Interviewer: The surface this binder covers is a patch of hydrophobic side chains and exposed backbone, rimmed by acidic residues, on a ferredoxin from Actinomycetes.

The target sequence is: MTYVIAEPCIDVLDRACVEECPVDCIYEGGRSLYIHPDECIDCGACEPVCPVEAIFYEDDLPARWVAFTDDNARFFHSPLPGASAALGMPGGAGKLGPLAADTELVSGYPPSGPAATGGASPCGGGAS

The starting design, a 79-residue minibinder, is: QYISKAEMRRYLRRHIRFERKLKREAKKIASGENSPHSNLVSKMSEKRRLAIAARMKRVMIRDKIRMRRLMRIFIRQNQ

The predicted pose of the binder on its target:
């Protein structure tokens, strides 16, 4: 079981969760953030700090967003577009910095963010 | 700015859930107990584990301050 970053983070990237993760397991792609499922220690500190409520414990993930469990994992376990190898288990997001790449799932979202989910996800997205 | 009764109930339930989770997990981490899918915590020094638990406590305090502010707004708007 791990924490999962879901759809509301896409095109928001507030990063409060990155600052609060005590093991630095939340990584930045181009359009979203991704929690490493093998580095996460289930502490839960990231969830209350997200202003757009994008973070869930795997068991609490809304049914409409179940695909994000595998998607967060794919960011690390499958080569990202343009890469020859998967990231694997880097041991901390600070070692890599922002990667400017995303999974296929996230890349498939329209550029204005998740318009289909109630449109006005006011996750600081206007400030990006 | 306006907080409905339904919204305030949601905020309170959410806050209680976070506080309960963070307290439980901070105790586990401080004592060296791993989560079901990871062995990372038991490999950490006691100093590292206590630092993590302290950081989690600061998150709980921040959430409590936020909830006090929301409650104050809710009470004021119903006067």
């Amino acid at each position: 079981m791990t924490y999962v970053i879901a759809e509301p983070c896409i095109d928001v990237l507030d990063r409060a969760c990155v600052e609060e993760c005590p093991v630095d397991c939340i990584y930045e792609g181009g359009r979203s953030l991704y929690i490493h499922p093998d580095e996460c220690i289930d502490c839960g500190a990231c969830e209350p700090v997200c202003p757009v409520e994008a973070i869930f414990y795997e068991d609490d993930l809304p049914a409409r967003w179940v695909a994000f469990t595998d998607d967060n994992a794919r960011f690390f376990h499958s080569p990202l577009p343009g890469a020859s190898a998967a990231l694997g288990m880097p041991g901390g997001a600070g070692k890599l910095g922002p990667l400017a790449a995303d999974t296929e799932l996230v890349s498939g979202y329209p550029p204005s963010g998740p318009a289909a989910t109630g449109g006005a996800s006011p996750c600081g997205g206007g400030a990006s | 700015q306006y907080i409905s009764k339904a919204e305030m109930r949601r905020y309170l339930r959410r806050h209680i859930r976070f506080e309960r989770k963070l307290k439980r997990e901070a105790k586990k981490i401080a004592s060296g107990e791993n989560s079901p899918h990871s062995n990372l915590v038991s490999k950490m020094s006691e100093k590292r584990r206590l630092a993590i638990a302290a950081r989690m406590k600061r998150v709980m305090i921040r959430d409590k301050i936020r909830m006090r502010r929301l409650m104050r707004i809710f009470i004021r708007q119903n006067q």

How do they meet?

Designer: Two binder helices and their connecting loop cover the target's Pro22, Ile41, Cys43 and Ala45, while binder arginines reach its Glu20 and Glu53. All structures and binding outcomes here are computed rather than measured, and may be mistaken.

Interviewer: What is the expected outcome of the binder substitutions K21R and K28R, relative to the start?

Designer: Likely improved binding. Both sit in the first helix. Lys21 rests against the target's Tyr3, whereas Arg21 lies on its Tyr57 and forms a salt bridge with its Asp60. Lys28 has no lasting partner, but Arg28 hydrogen-bonds to the backbone of target Ile41. Arginine's broad guanidinium group may suit both sites. The pair is carried forward as the running best.

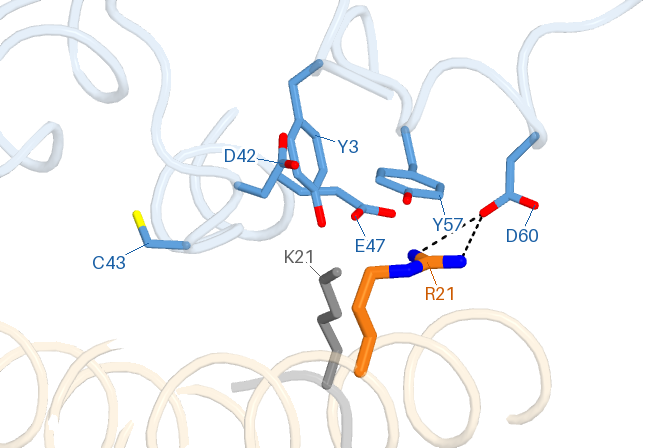
K21R near target Tyr3, Tyr57 and Asp60, with the old side chain gray, the new one orange and target residues blue. Only one of the repeated predictions is pictured each time, with dashes for its possible hydrogen bonds; some don't hold up in repeat predictions, and the text doesn't count them.

Interviewer: What's the binding outcome of R28Y with L40V?

Designer: A large predicted reduction. In the running best, Arg28 bonds to the target backbone and the binder loop's Leu40 touches target Glu39. This design has no reliable pose, so its contacts are unknown. Losing the arginine's bond is one possible cause.

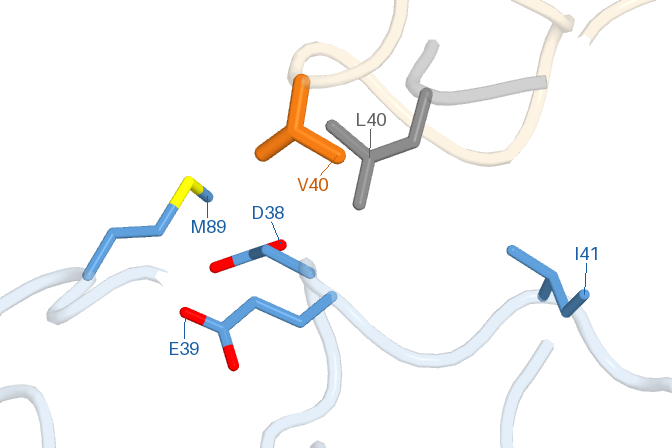
L40V beside target Glu39, Ile41 and Met89.

Interviewer: Do M56F and R62K reduce binding?

Designer: Yes, they are predicted to reduce it sharply. In the second helix, Phe56 keeps methionine's contact with target Cys43 and adds Ala45, while Lys62 preserves the salt bridge to target Glu20. Elsewhere, binder His37 loses contacts with target Thr2 and Pro37, so a disturbed fit may outweigh the local gain.

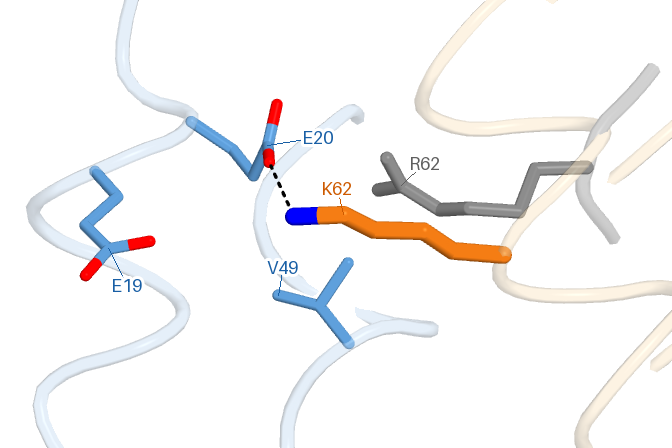
R62K near target Glu19, Glu20 and Val49.

Interviewer: Does binding get worse or better with R10M and I29R?

Designer: Much worse, the prediction says, and no dependable pose emerges. The first helix gives up Arg10, which pairs with target Glu53, and Ile29, which covers target Ile41 and Cys43. Removing a salt bridge and pushing a charge onto a nonpolar patch could both hurt.

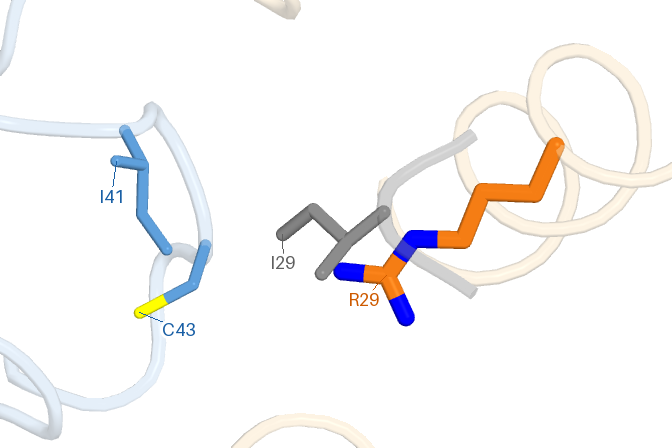
I29R, laid onto the earlier design's pose, beside target Ile41 and Cys43.

Interviewer: Do F18Y and S38R reduce the binder's affinity?

Designer: Yes, modelled affinity falls steeply. In the first helix, Tyr18 keeps phenylalanine's contact with target Pro48 and adds a backbone bond to Gly44. In the loop, Arg38 trades serine's bond to target Asp38 for other backbone bonds and a salt bridge with Asp42. However, binder His37 loses its bonds to target Met1 and Pro37, suggesting that the arginine competes with its neighbour.

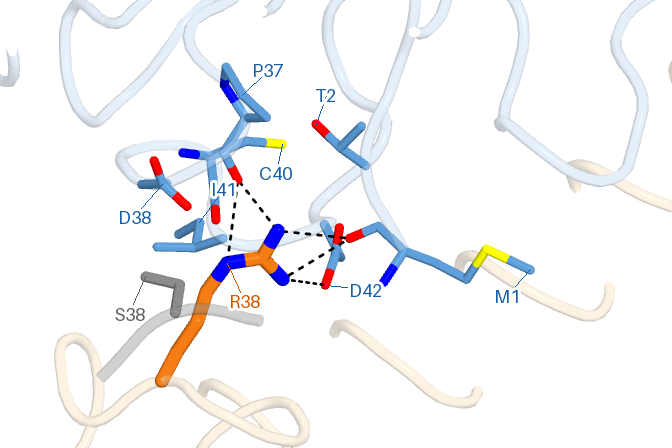
S38R among target Met1, Pro37, Asp38, Cys40 and Asp42.

Interviewer: Does the design with R28K and I52R lose or gain affinity?

Designer: It loses a great deal of predicted affinity and cannot be placed with confidence. Ile52, in the second helix, sits on target Pro22 and Ile41, probably a poor home for a charge. Lysine may also fail to replace the backbone bond made by binder Arg28.

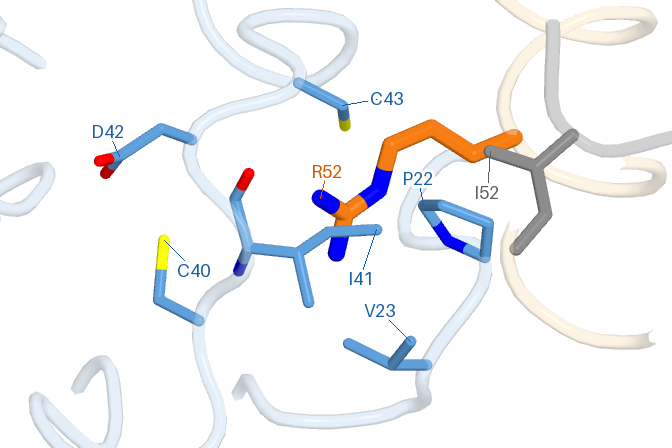
I52R, laid onto the earlier design's pose, near target Pro22, Val23 and Ile41.

Interviewer: Give me the expected outcome of R48V and I52M against the running best.

Designer: Likely severely impaired. In the second helix, Arg48 grazes target Pro22 and Val23, while Val48 has no stable contact. Met52 meets target Pro22 and Ile41 just as isoleucine does. Binder Glu25 now lies near the like-charged target Asp42, but the contacts do not fully explain so large a drop.

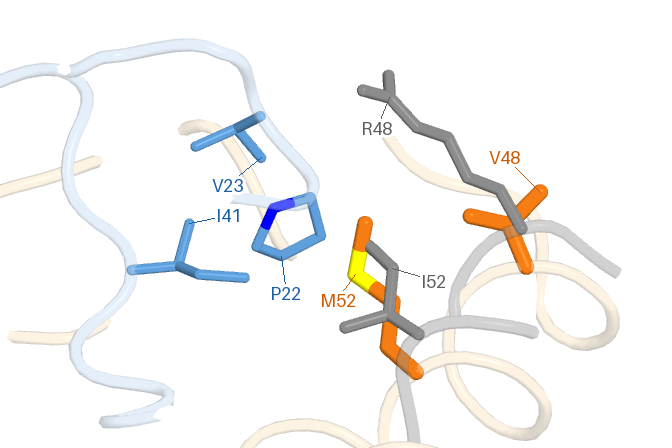
I52M and R48V beside target Pro22, Val23 and Ile41.

Interviewer: What happens to binding with E25R and I29W?

Designer: A large computed reduction, with no trustworthy pose. Glu25, in the first helix, only brushes target Asp42, so a positive charge there looks reasonable. Tryptophan, though, may be too bulky for isoleucine's place on target Ile41 and Cys43. The effects cannot be separated.

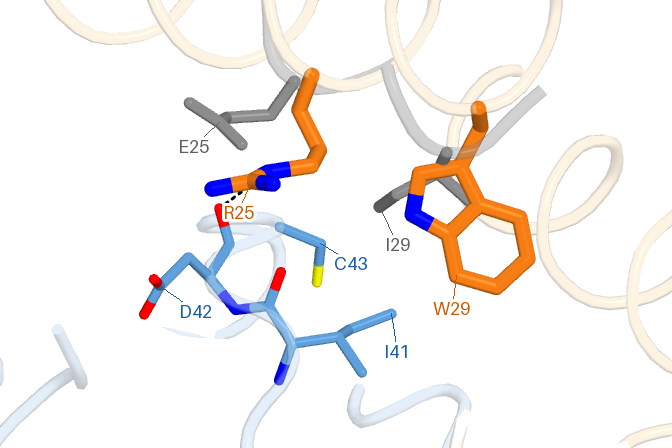
E25R and I29W near target Ile41, Asp42 and Cys43.

Interviewer: Do S38T and L40Y reduce binding?

Designer: Yes, predicted binding drops greatly. In the loop, Thr38 retains serine's backbone bond to target Asp38 and touches Ile41. Tyr40 keeps leucine's contact with target Glu39 and extends to Ile41 and Met89. These contacts leave the loss unexplained, and show that touching more surface need not help.

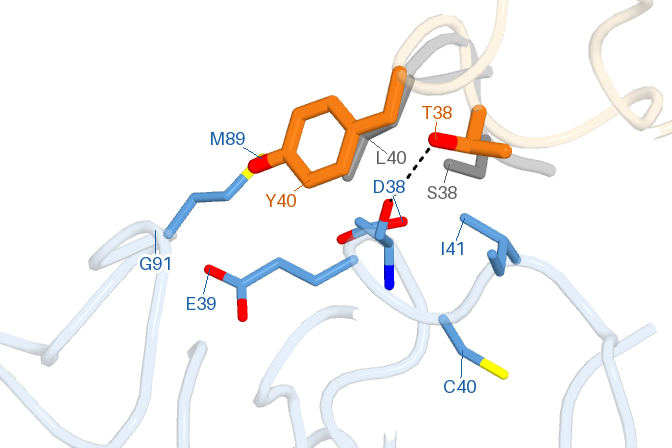
L40Y and S38T beside target Asp38, Glu39, Ile41 and Met89.

Interviewer: Is binding worse or better with Y11K and R14E?

Designer: Most likely neither, by the prediction. In the first helix, Lys11 skims target Glu53, as tyrosine does. Glu14 abandons arginine's salt bridges to target Glu47 and Glu53 and its backbone bond to Ile55. That looks costly on an acidic surface, and the contacts don't explain the tolerance. The running best stands.

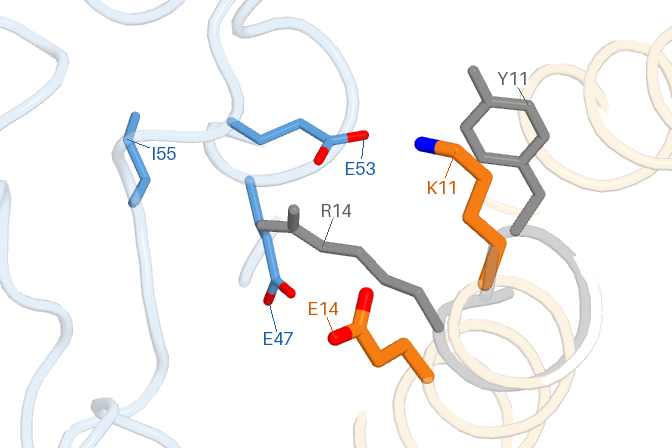
R14E and Y11K near target Glu47, Glu53 and Ile55.

Interviewer: Do L22W and V41M lower affinity?

Designer: Yes, computed affinity decreases. Leu22, in the first helix, lightly touches target Cys43, while the larger tryptophan finds no steady partner. In the loop, Met41 rests on target Ile41 as valine does. The extra bulk apparently earns little at either position.

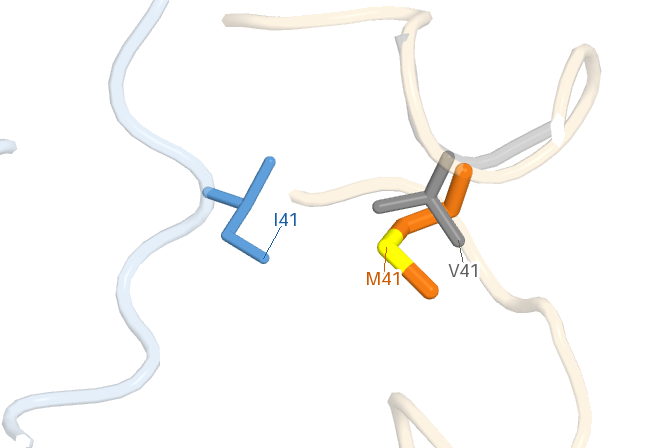
V41M beside target Ile41.

Interviewer: Is affinity lost or gained with E25Y and S38I?

Designer: Much is lost in the prediction, and the pose is uncertain. Tyrosine replaces a glutamate with only a marginal contact to target Asp42. Isoleucine lacks the hydroxyl with which binder Ser38 can bond to the backbone of target Asp38, which may unsettle the loop.

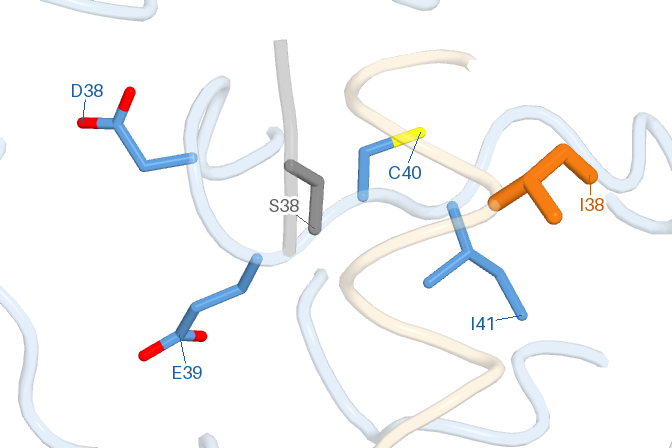
S38I, laid onto the earlier design's pose, near target Asp38, Glu39, Cys40 and Ile41.

Interviewer: What do you expect from L22V and V59M, relative to the running best?

Designer: Comparable predicted binding. Val22 grazes target Cys43, like leucine. In the second helix, Met59 keeps valine's contacts with target Ala45 and Pro48 and adds Glu20 and Val49. The cost of ordering a flexible side chain might offset that reach. Neither substitution is kept.

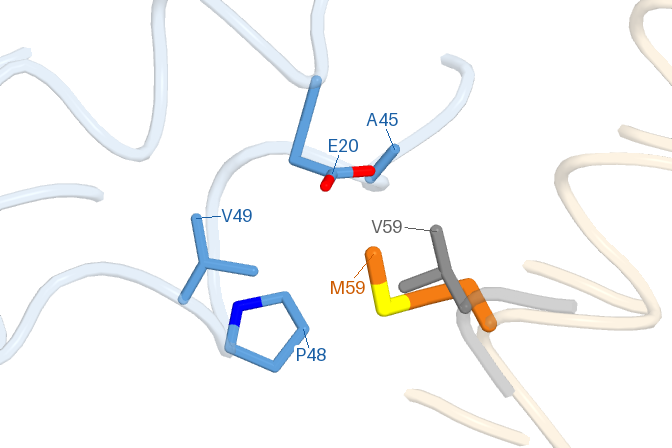
V59M among target Glu20, Ala45, Pro48 and Val49.

Interviewer: What's the binding outcome of Y11K with L40V?

Designer: A predicted improvement. Where tyrosine hardly reaches target Glu53, Lys11 now forms a salt bridge. Val40 keeps leucine's contact with target Glu39 and adds Ile41, and binder Ser38 gains a backbone bond to target Cys40. Charge pairing and a snugger loop may both contribute, and both substitutions join the running best. This also points to R28Y as the likelier problem in the earlier design containing L40V.

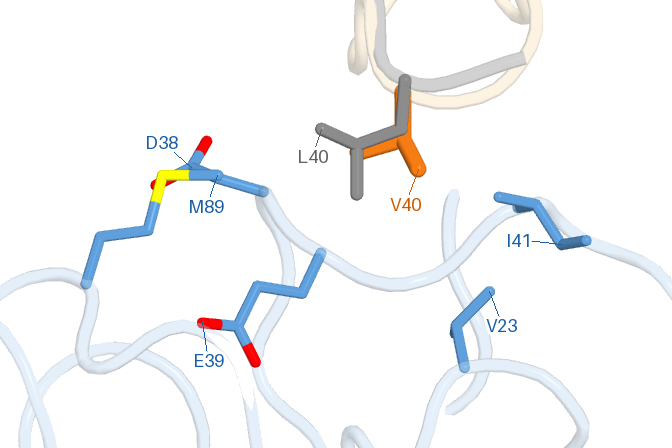
L40V near target Asp38, Glu39 and Ile41.

Interviewer: Do H37T and R55W reduce binding?

Designer: No, modelled binding holds. In the loop, Thr37 keeps histidine's backbone bonds to target Met1 and Pro37, though it loses the packing and the bond to Asp42. In the second helix, Arg55 bonds to the backbone of target Glu19 and touches Pro22, whereas Trp55 leans on target Glu20. The preserved loop bonds may be enough. The running best is unchanged.

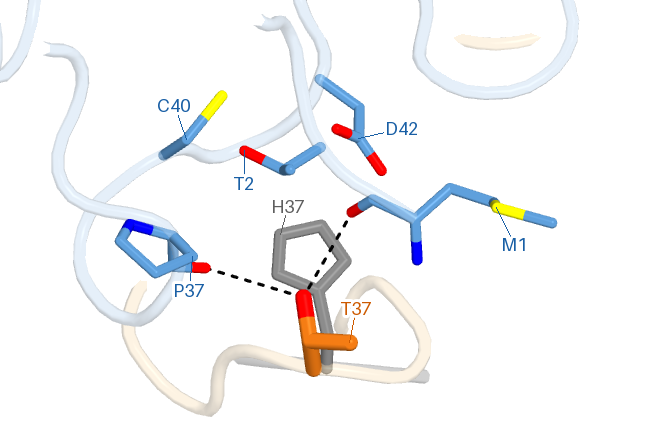
H37T among target Met1, Thr2, Pro37, Cys40 and Asp42.

Interviewer: Does binding worsen or improve with I29V and H37F?

Designer: It is expected to worsen greatly. The shorter Val29 loses target Cys43 and scarcely reaches Ile41. Phe37 touches only target Met1, and its ring cannot make histidine's hydrogen bonds. The contrast with threonine suggests that the backbone bonds matter, although thinner packing at binder position 29 could also be responsible.

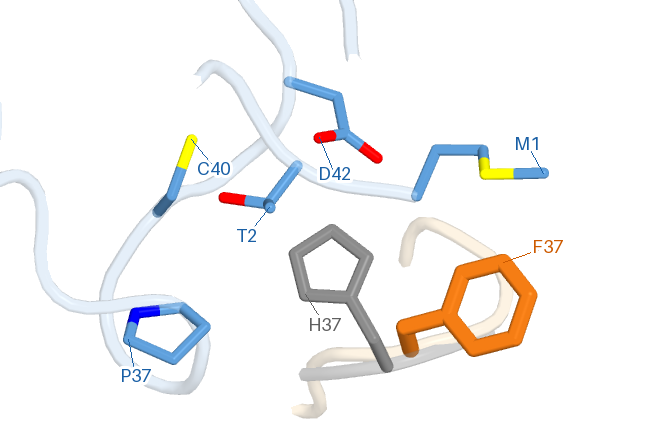
H37F near target Met1, Pro37 and Asp42.

Interviewer: Do R14M and V59I reduce affinity?

Designer: Yes, predicted affinity decreases. Met14 touches target Asp60 but gives up arginine's salt bridge to Glu47 and backbone bond to Ile55. Ile59 keeps target Ala45 but loses Pro48. Binder Arg55 and Arg62 lose contacts too. Since an earlier design tolerates losing Arg14, a shift in the second helix may be part of the cause.

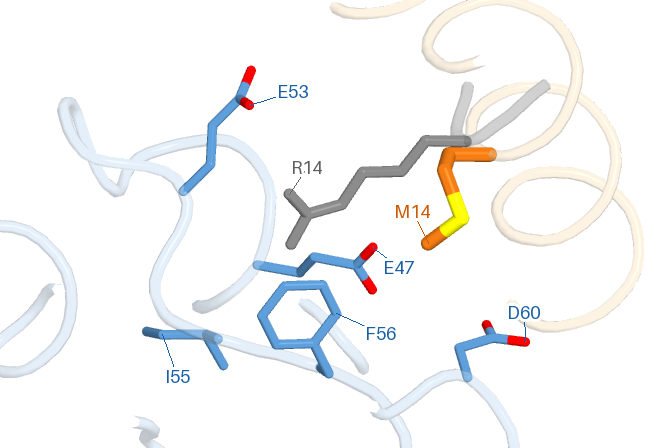
R14M near target Glu47, Ile55, Phe56 and Asp60.

Interviewer: Does the design with F18W and R55H lose or gain affinity?

Designer: It gains predicted affinity, and both substitutions are kept. Trp18 lies on target Glu47 and Pro48, like phenylalanine, and its ring NH can supply the new hydrogen bond to the Gly44 backbone. His55 exchanges arginine's contacts for a backbone bond to target Glu20, and binder Leu22 settles onto target Cys43 and Gly44. Tyr18 makes a similar bond in a much poorer design, so that bond alone guarantees nothing.

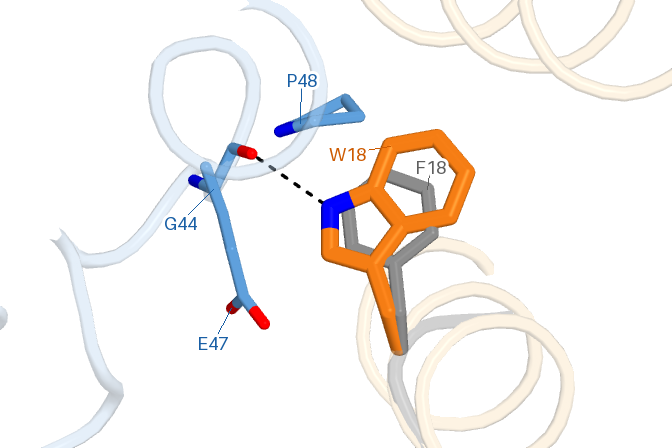
F18W beside target Gly44, Glu47 and Pro48.

Interviewer: Which design is best overall?

Designer: That one, carrying Y11K, F18W, K21R, K28R, L40V and R55H. It has a confidently modelled interface and is predicted to bind far better than the start.

Its sequence is: QYISKAEMRRKLRRHIRWERRLKREAKRIASGENSPHSNVVSKMSEKRRLAIAAHMKRVMIRDKIRMRRLMRIFIRQNQ

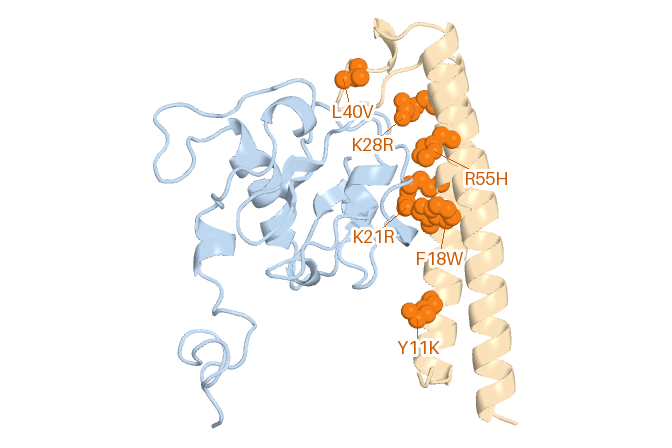
The whole final complex, with the target pale blue, the binder pale orange and side chains that differ from the start as orange spheres.

Interviewer: What does this target want from a binder?

Designer: The substitutions come in pairs, so individual preferences are inferences. At the centre, the predictions favor aliphatic side chains and methionine: binder Ile29, Val40, Val41, Ile52, Met56 and Val59 cover target Pro22, Ile41, Cys43 and Ala45. At the rim they favor positive charge, with binder Arg10 and Lys11 facing target Glu53, binder Arg17 and Arg21 facing Asp60, and binder Arg62 facing Glu20. They also favor hydrogen bonds to the target backbone, from binder Trp18, Arg28, Ser38, His55 and histidine or threonine at 37.

Binder positions 14, 22, 55 and 59 tolerate some change. The predictions argue against a charge at 29 or 52, resizing Ile29, replacing Arg28, a nonpolar ring at 37, and extra bulk at loop positions 38, 40 and 41, even where it adds contacts.